Designing a minibinder against an MmcQ/YjbR family protein

How can a small helical protein grip a surface where aromatic rings and methionines lie among charged side chains? It has to cover the greasy groups without stranding the polar ones. That is the problem posed by this site, formed from strands and loops of an MmcQ/YjbR family DNA-binding protein from Gammaproteobacteria. Every structure and effect described here is predicted, and none comes from measurement.

Target sequence: MEQFKEYLLEKPFSLIDYPFGKEVMVFKVKGKMFATIGTDRLSGHYAINLKCDPDEAAALRDIYHAVSAGYHMNKRHWNTVVIDDSIARSEIERMIDNSFDLVVLTLPKKILKDMDDSNHG

Starting minibinder, 69 residues: QPLPLFPPGSPERALLVRIIERLEGSTYGELMEVIHAELKARGVTREEIINLLEAYANRTPEEEALDAQ

A model of the two together, with the target as the first chain:
């Protein structure tokens, strides 16, 4: 779990928040959630919720038993990924990168410009 | 400009805040089950609950302060 928390925090402008209490970490870029980490109640493993293109989300759920629809989120656009060692670290990191990029694309153009300007400093 | 669905102080938003406070220390899944059950019992649709949760998660510092009142 620590490795994925660190990876999420290393994304540009990433900030952690706890709007649902201490048991759930919410990762935001410019005020928008791009990931969460919490405990899967049934298995006791950590689980990461990630935004995903709807067609890719469905494909990932077909490929990986540890990937399911984000039941408590818009299930067309969010997957839950259980961290049970069945999915390679690099594949989970790719899913994190994709979620971050998708959320950044939803940001207002003014905010995107401010991010580019700050990133040159 | 239209107001956000379920802004701070609205009955649905206030209920969400009270549930989160009441279930401090619960797992995410346990919290979400109670949120869905209680809001559904008050006539909020599943789609509205999901939209409320997303808006709440994305709240600004100003909205956070209003929710705490």
């Amino acid at each position: 779990m620590e490795q994925f928390k660190e990876y999420l925090l290393e994304k540009p402008f990433s900030l952690i928040d706890y709007p649902f209490g201490k048991e759930v970490m919410v990762f935001k870029v410019k005020g928008k959630m791009f990931a969460t980490i919490g405990t899967d109640r049934l298995s006791g493993h950590y689980a990461i919720n990630l935004k995903c293109d709807p067609d890719e989300a469905a494909a990932l759920r077909d490929i990986y038993h540890a990937v399911s629809a984000g039941y408590h989120m818009n299930k067309r656009h969010w997957n839950t990924v259980v961290i049970d060692d069945s999915i390679a670290r690099s594949e989970i990191e790719r899913m994190i990168d994709n979620s971050f990029d998708l959320v950044v694309l939803t940001l207002p153009k003014k905010i995107l410009k401010d991010m580019d300007d700050s990133n040159h400093g | 400009q239209p107001l956000p669905l379920f802004p701070p102080g609205s009955p649905e938003r206030a209920l969400l805040v009270r549930i989160i406070e009441r279930l401090e220390g619960s797992t995410y899944g346990e919290l979400m089950e109670v949120i869905h059950a209680e809001l559904k019992a008050r006539g909020v649709t599943r789609e509205e609950i999901i939209n409320l949760l997303e808006a709440y998660a994305n709240r600004t510092p100003e909205e956070e302060a209003l929710d705490a009142q």

Each mutant is made from and compared with the current lead, at first the starting design. Mutations are always in the binder, and target residues are marked as such.

Mutant 1. Problem: H36, in helix 2, only grazes target H72. What does H36Y do? Solution: It is predicted to impair binding greatly. The tyrosine does rest against target H72, so the contacts leave the loss unexplained.

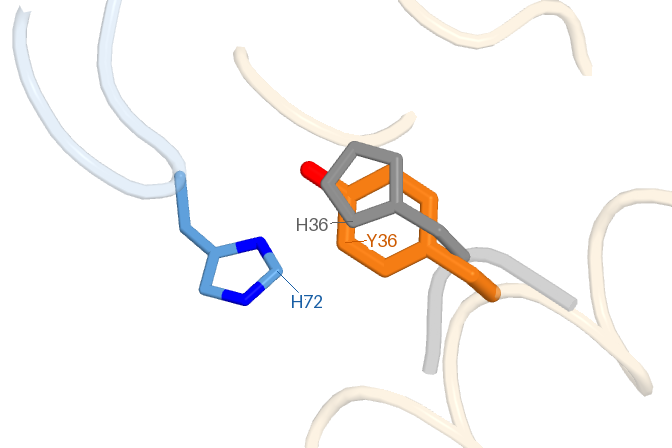
H36Y beside target H72, with the old side chain gray, the new one orange and target residues blue. Throughout, dashed lines are the polar contacts of just the one model drawn; a bond that most other predictions lack is treated as absent in the text.

Mutant 2. Problem: Loop residue T27 brushes target E23, and E30 in helix 2 brushes target R41. How does T27A+E30K fare? Solution: It is expected to be a much weaker binder, with no reliable placement on the target. Lysine may repel the arginine, though the loss of threonine's hydroxyl could also matter.

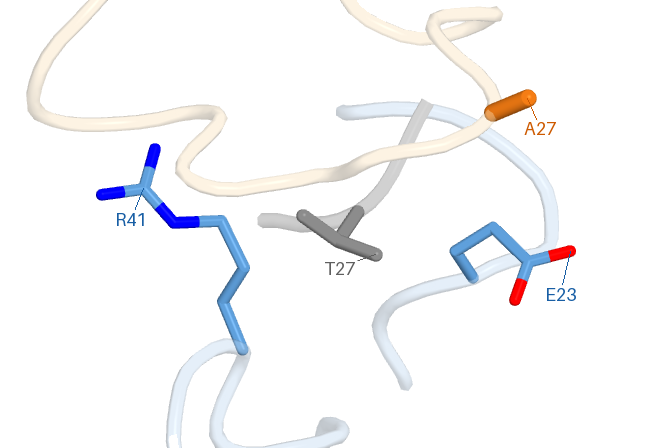
T27A overlaid on the lead's pose, near target E23 and R41.

Mutant 3. Problem: H36 skims target H72. A57, in helix 3, nestles against target F20 and M33, and its backbone hydrogen-bonds to target K28. What follows from H36N+A57V? Solution: The pair is computed to be highly unfavorable, and the binding mode becomes uncertain. Branched valine may crowd alanine's niche, but neither mutation is tested alone.

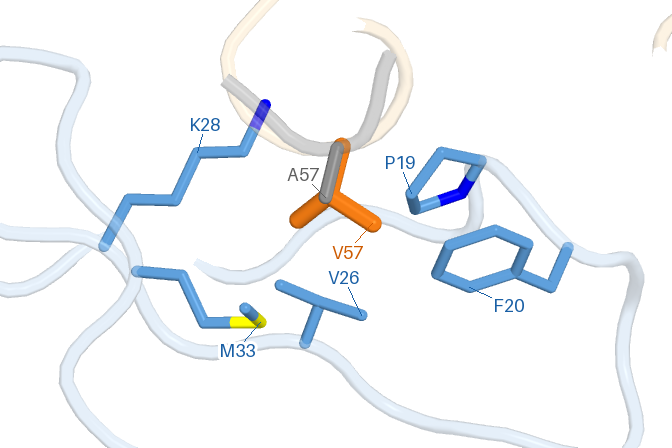
A57V overlaid on the lead's pose, among target F20, K28 and M33.

Mutant 4. Problem: Y28, in helix 2, lies against target F20 and V24. What is the effect of Y28L? Solution: It is predicted to destabilize the complex severely, leaving no dependable arrangement. Leucine is hydrophobic but probably lacks the reach and flat face of tyrosine.

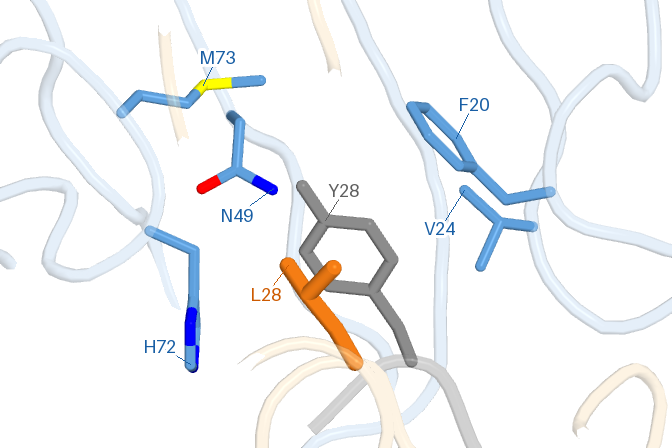
Y28L overlaid on the lead's pose, near target F20, V24 and H72.

Mutant 5. Problem: Y28 and A57 flank target F20, G29 has no lasting partner, and loop residue R59 grazes target K28. What about Y28P+G29N+A57D+R59L? Solution: A far weaker binder is expected, and its position is unresolved. Proline removes an aromatic ring and aspartate brings charge into a greasy niche, so either could be responsible.

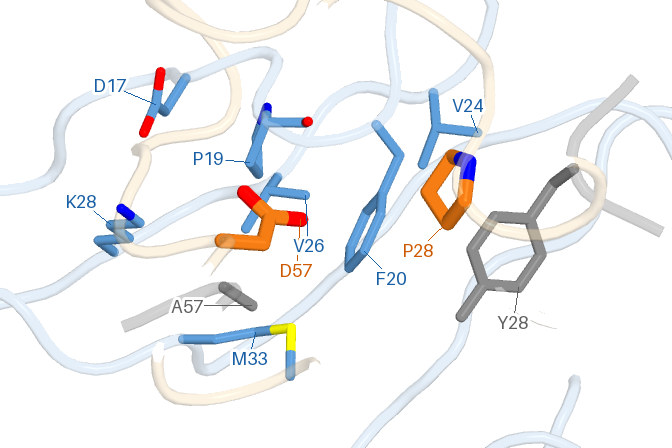
Y28P and A57D overlaid on the lead's pose, around target F20, V24 and M33.

Mutant 6. Problem: I20 in helix 1, M32 in helix 2 and L53 in helix 3 all contact target F20. M32 also meets target H72, and E33 forms a salt bridge with target R41. How does I20M+M32K+E33D+L53V compare? Solution: It is predicted to impair binding sharply, with no trustworthy docking. Reshaping the hydrophobic cover while adding a charge to it plausibly costs most.

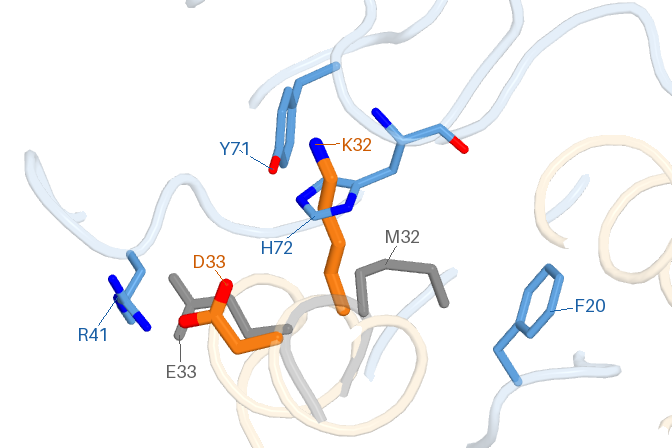
M32K and E33D overlaid on the lead's pose, near target F20, R41 and H72.

Mutant 7. Problem: L31, in helix 2, touches target F20, and E33 pairs with target R41. T27 and R59 skim target E23 and K28, respectively. What does T27N+L31M+E33M+R59E bring? Solution: The set is computed to be very unfavorable, and no clear complex emerges. Methionine cannot keep the salt bridge, though the other mutations may share the blame.

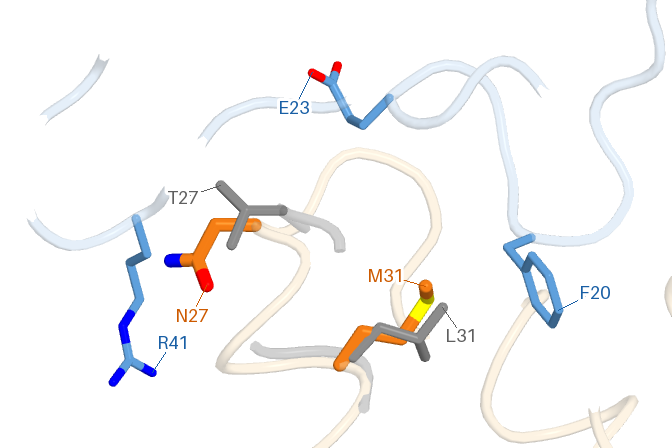
T27N and L31M overlaid on the lead's pose, near target F20, E23 and R41.

Mutant 8. Problem: G29, early in helix 2, makes no persistent target contact. What happens with G29D? Solution: It is predicted to improve binding and becomes the current lead. D29 lies against target R41 and Y71, forming a salt bridge with the first and a hydrogen bond with the second. The backbone of Y28 gains a hydrogen bond to target E23, while E33 loses its bridge. The short acid seems better placed to serve the arginine.

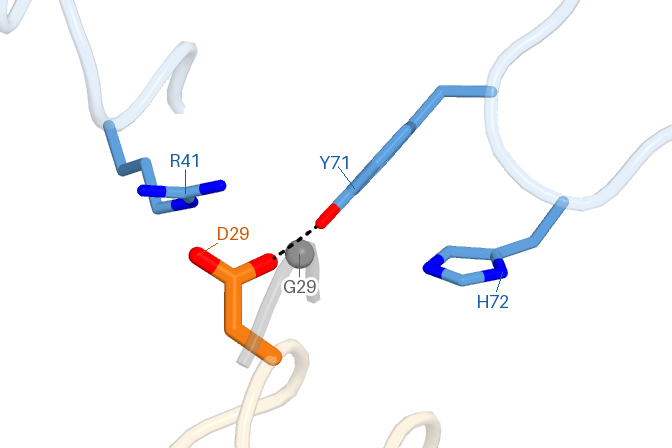
G29D with target R41, Y71 and H72.

Mutant 9. Problem: Y28 now touches target F20, V24 and Y71, D29 engages target R41 and Y71, and L31 meets target F20. N58, in helix 3, hydrogen-bonds to the backbone of target M33. What comes of Y28R+D29E+L31Q+N58T? Solution: It is predicted to destabilize the complex greatly, and the fit cannot be assigned with confidence. Putting polar groups at two hydrophobic contacts is a likely cause.

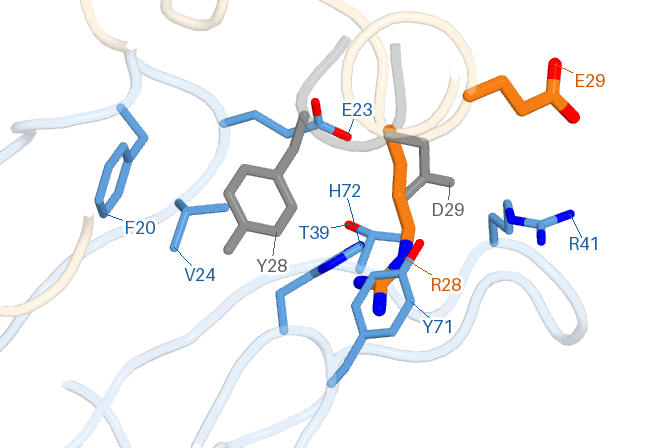
Y28R and D29E overlaid on the lead's pose, near target F20, R41 and Y71.

Mutant 10. Problem: L31 and A57 contact target F20. In helix 3, R46 sits near the like charge of target K75, and E54 brushes target M33 and W78. How does L31Y+R46Y+E54Q+A57E perform? Solution: It is expected to be a much weaker binder, without a credible placement. Any relief of repulsion may be outweighed by bulk and charge beside target F20.

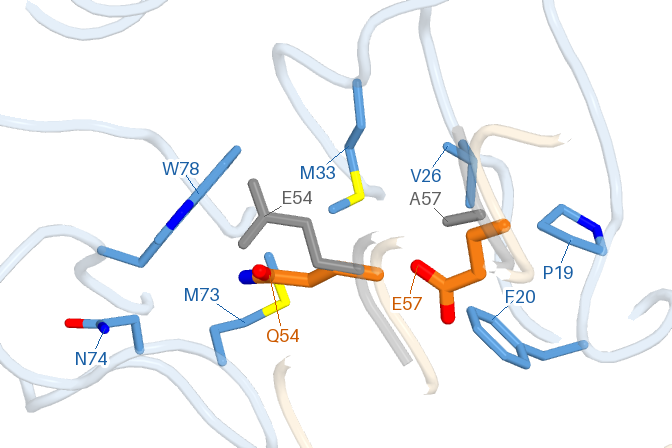
A57E and E54Q overlaid on the lead's pose, near target F20, M33 and W78.

Mutant 11. Problem: T27 makes only glancing contact with target E23. What does T27V do? Solution: It is computed to be strongly unfavorable, and the docking turns uncertain. So faint a contact hardly explains this. Valine keeps threonine's shape but lacks its hydroxyl, which may cap the start of helix 2.

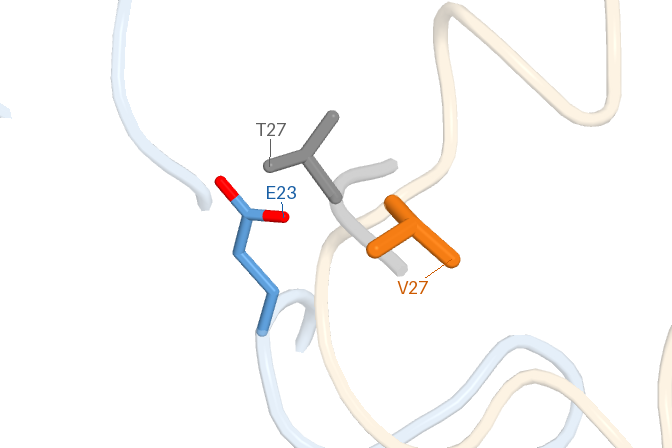
T27V overlaid on the lead's pose, beside target E23.

Mutant 12. Problem: Y28 contacts target F20, E23, V24 and Y71, while Y56 in helix 3 lies over target P19 and F20. What results from Y28F+Y56W? Solution: The pair is predicted to impair binding greatly. F28 retains only target F20 and V24, while W56 keeps its partners and adds a hydrogen bond to the backbone of target P19. E33 regains its bridge, but D29 loses target Y71 and H36 loses a hydrogen bond to target H72. Helix 2 apparently sits less well, through either mutation.

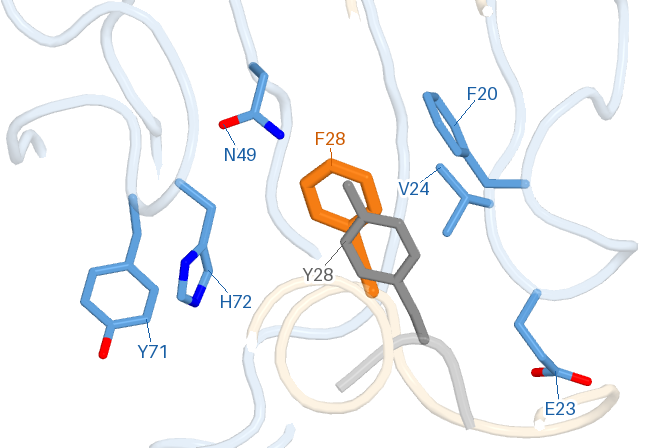
Y28F among target F20, E23, V24 and Y71.

Mutant 13. Problem: A57 lies between target F20 and M33, with its backbone bonded to target K28. What is the result of A57Y? Solution: It is predicted to destabilize the complex severely, and no convincing binding mode remains. The niche probably has little room beyond a methyl group, consistent with the earlier valine, aspartate and glutamate mutants.

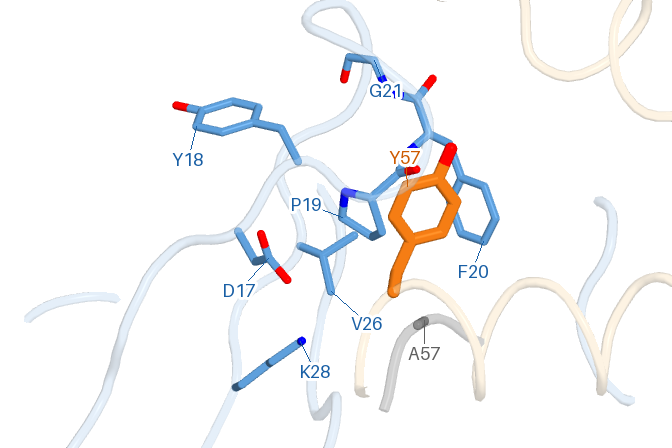
A57Y overlaid on the lead's pose, near target P19, F20 and K28.

Mutant 14. Problem: K40, in helix 2, has no regular partner, while I50 in helix 3 presses against target H72, M73 and N74. How does K40R+I50A fare? Solution: It is expected to be a stronger binder and takes over as the current lead. R40 stays unengaged, and A50 keeps only target M73. N51 gains a hydrogen bond to target N74, E54 reaches target M33, and Y28 trades target Y71 for H72. D29 loses its packing with target R41 and its bond to target Y71. Less bulk may let helix 3 settle closer, although I50A is not tested alone.

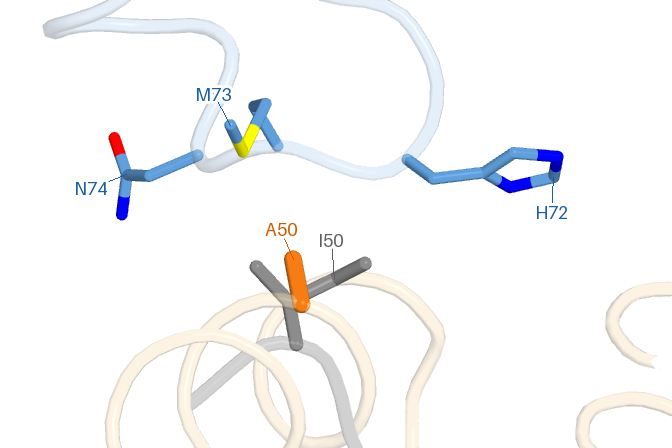
I50A beside target H72, M73 and N74.

Mutant 15. Problem: A50 touches target M73, while N58 rests against target K32 and bonds to the backbone of target M33. What about A50L+N58H? Solution: The pair is computed to be highly unfavorable. L50 meets target H72 instead, H58 keeps asparagine's contacts and adds packing with target M33, and D29 recovers its lost contacts. However, N51 loses target N74, and E54 loses target M33 and a hydrogen bond to target W78. The added bulk may push helix 3 outward.

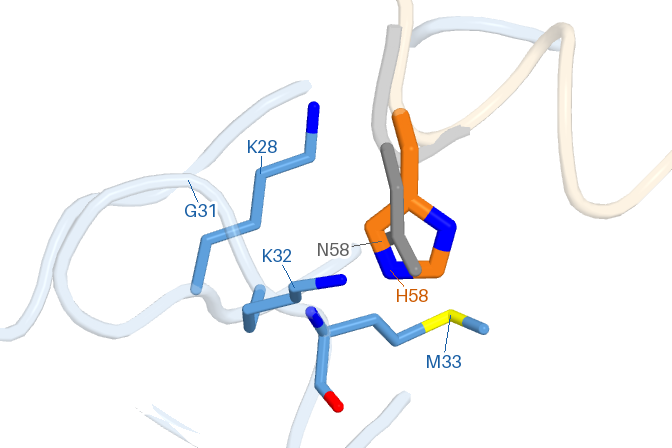
N58H with target K28, G31, K32 and M33.

Mutant 16. Problem: T27 grazes target E23, H36 now rests against target H72, R46 has no stable partner, and N51 bonds to target N74. What does T27S+H36Y+R46E+N51D do? Solution: It is predicted to stabilize the complex and is carried forward as the current lead. The contacts at these positions hardly change and offer no explanation. Serine preserves the hydroxyl, and the new acids may suit the nearby target K75. H36Y, costly alone in the starting design, is at least tolerated here.

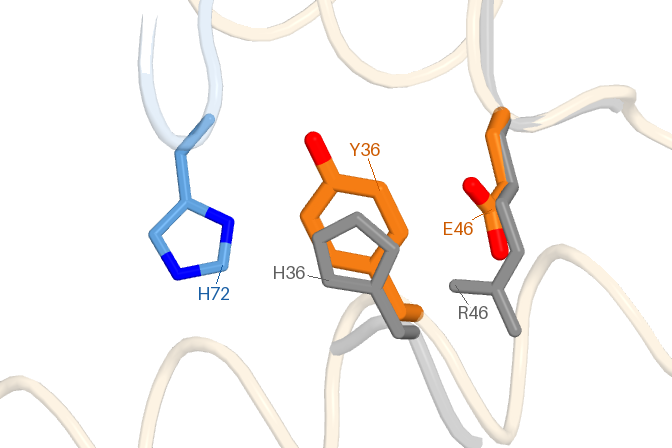
H36Y and R46E, with target H72.

Mutant 17. Problem: Y28 contacts target F20, E23, V24 and H72, and M32 meets target F20 and H72. E47 in helix 3 bonds to target N74, and Y56 covers target P19 and F20. How does Y28F+M32R+E47T+Y56F compare? Solution: A far weaker binder is expected, and it shifts on the target. F28 keeps only target F20 and V24, R32 keeps only target H72, T47 merely brushes target K75, and F56 holds its contacts. Y36, D51 and L53 lose their partners, and D29 nears the like charge of target D40. Uncovering target F20 probably contributes.

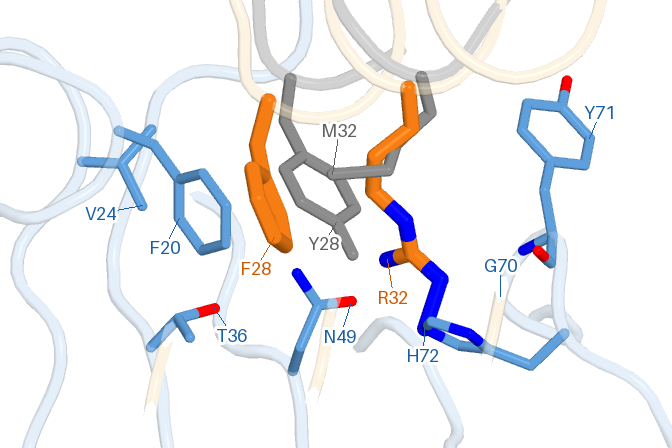
Y28F and M32R near target F20, V24 and H72, with the old binder overlaid on the new pose.

The best design is mutant 16, which carries T27S+G29D+H36Y+K40R+R46E+I50A+N51D. It is expected to be a much stronger binder than the start, with a confidently modelled interface.

Final sequence: QPLPLFPPGSPERALLVRIIERLEGSSYDELMEVIYAELRARGVTEEEIADLLEAYANRTPEEEALDAQ

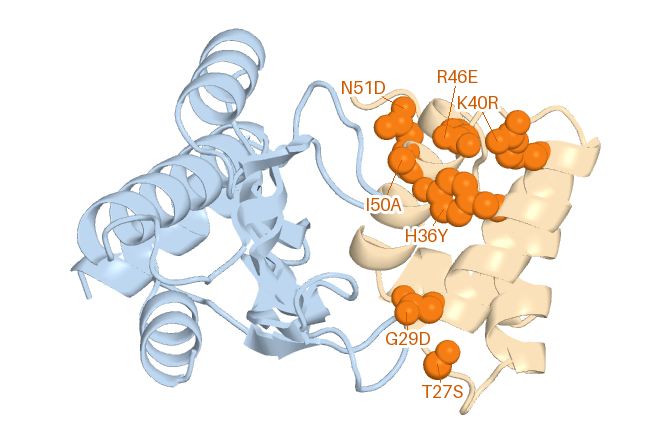
The whole final complex, with the target pale blue, the binder pale orange and side chains that differ from the start as orange spheres.

What does this target want? The predictions favor a hydrophobic cover for target F20, built from binder I20, Y28, L31, M32, L53, Y56 and A57. They favor tyrosine at 28, alanine at 57 and a small hydroxyl-bearing residue at 27. At the rim they favor aspartate at 29 facing target R41 and, less certainly, a small side chain at 50 against target M73. Binder E47 and D51 hydrogen-bond to target N74, E54 to target W78, and N58 to the backbone of target M33, while Y36 lies against target H72. The predictions argue against bulk at 57, leucine at 28 and valine at 27 and, on the evidence of combined mutations only, against new charges around target F20.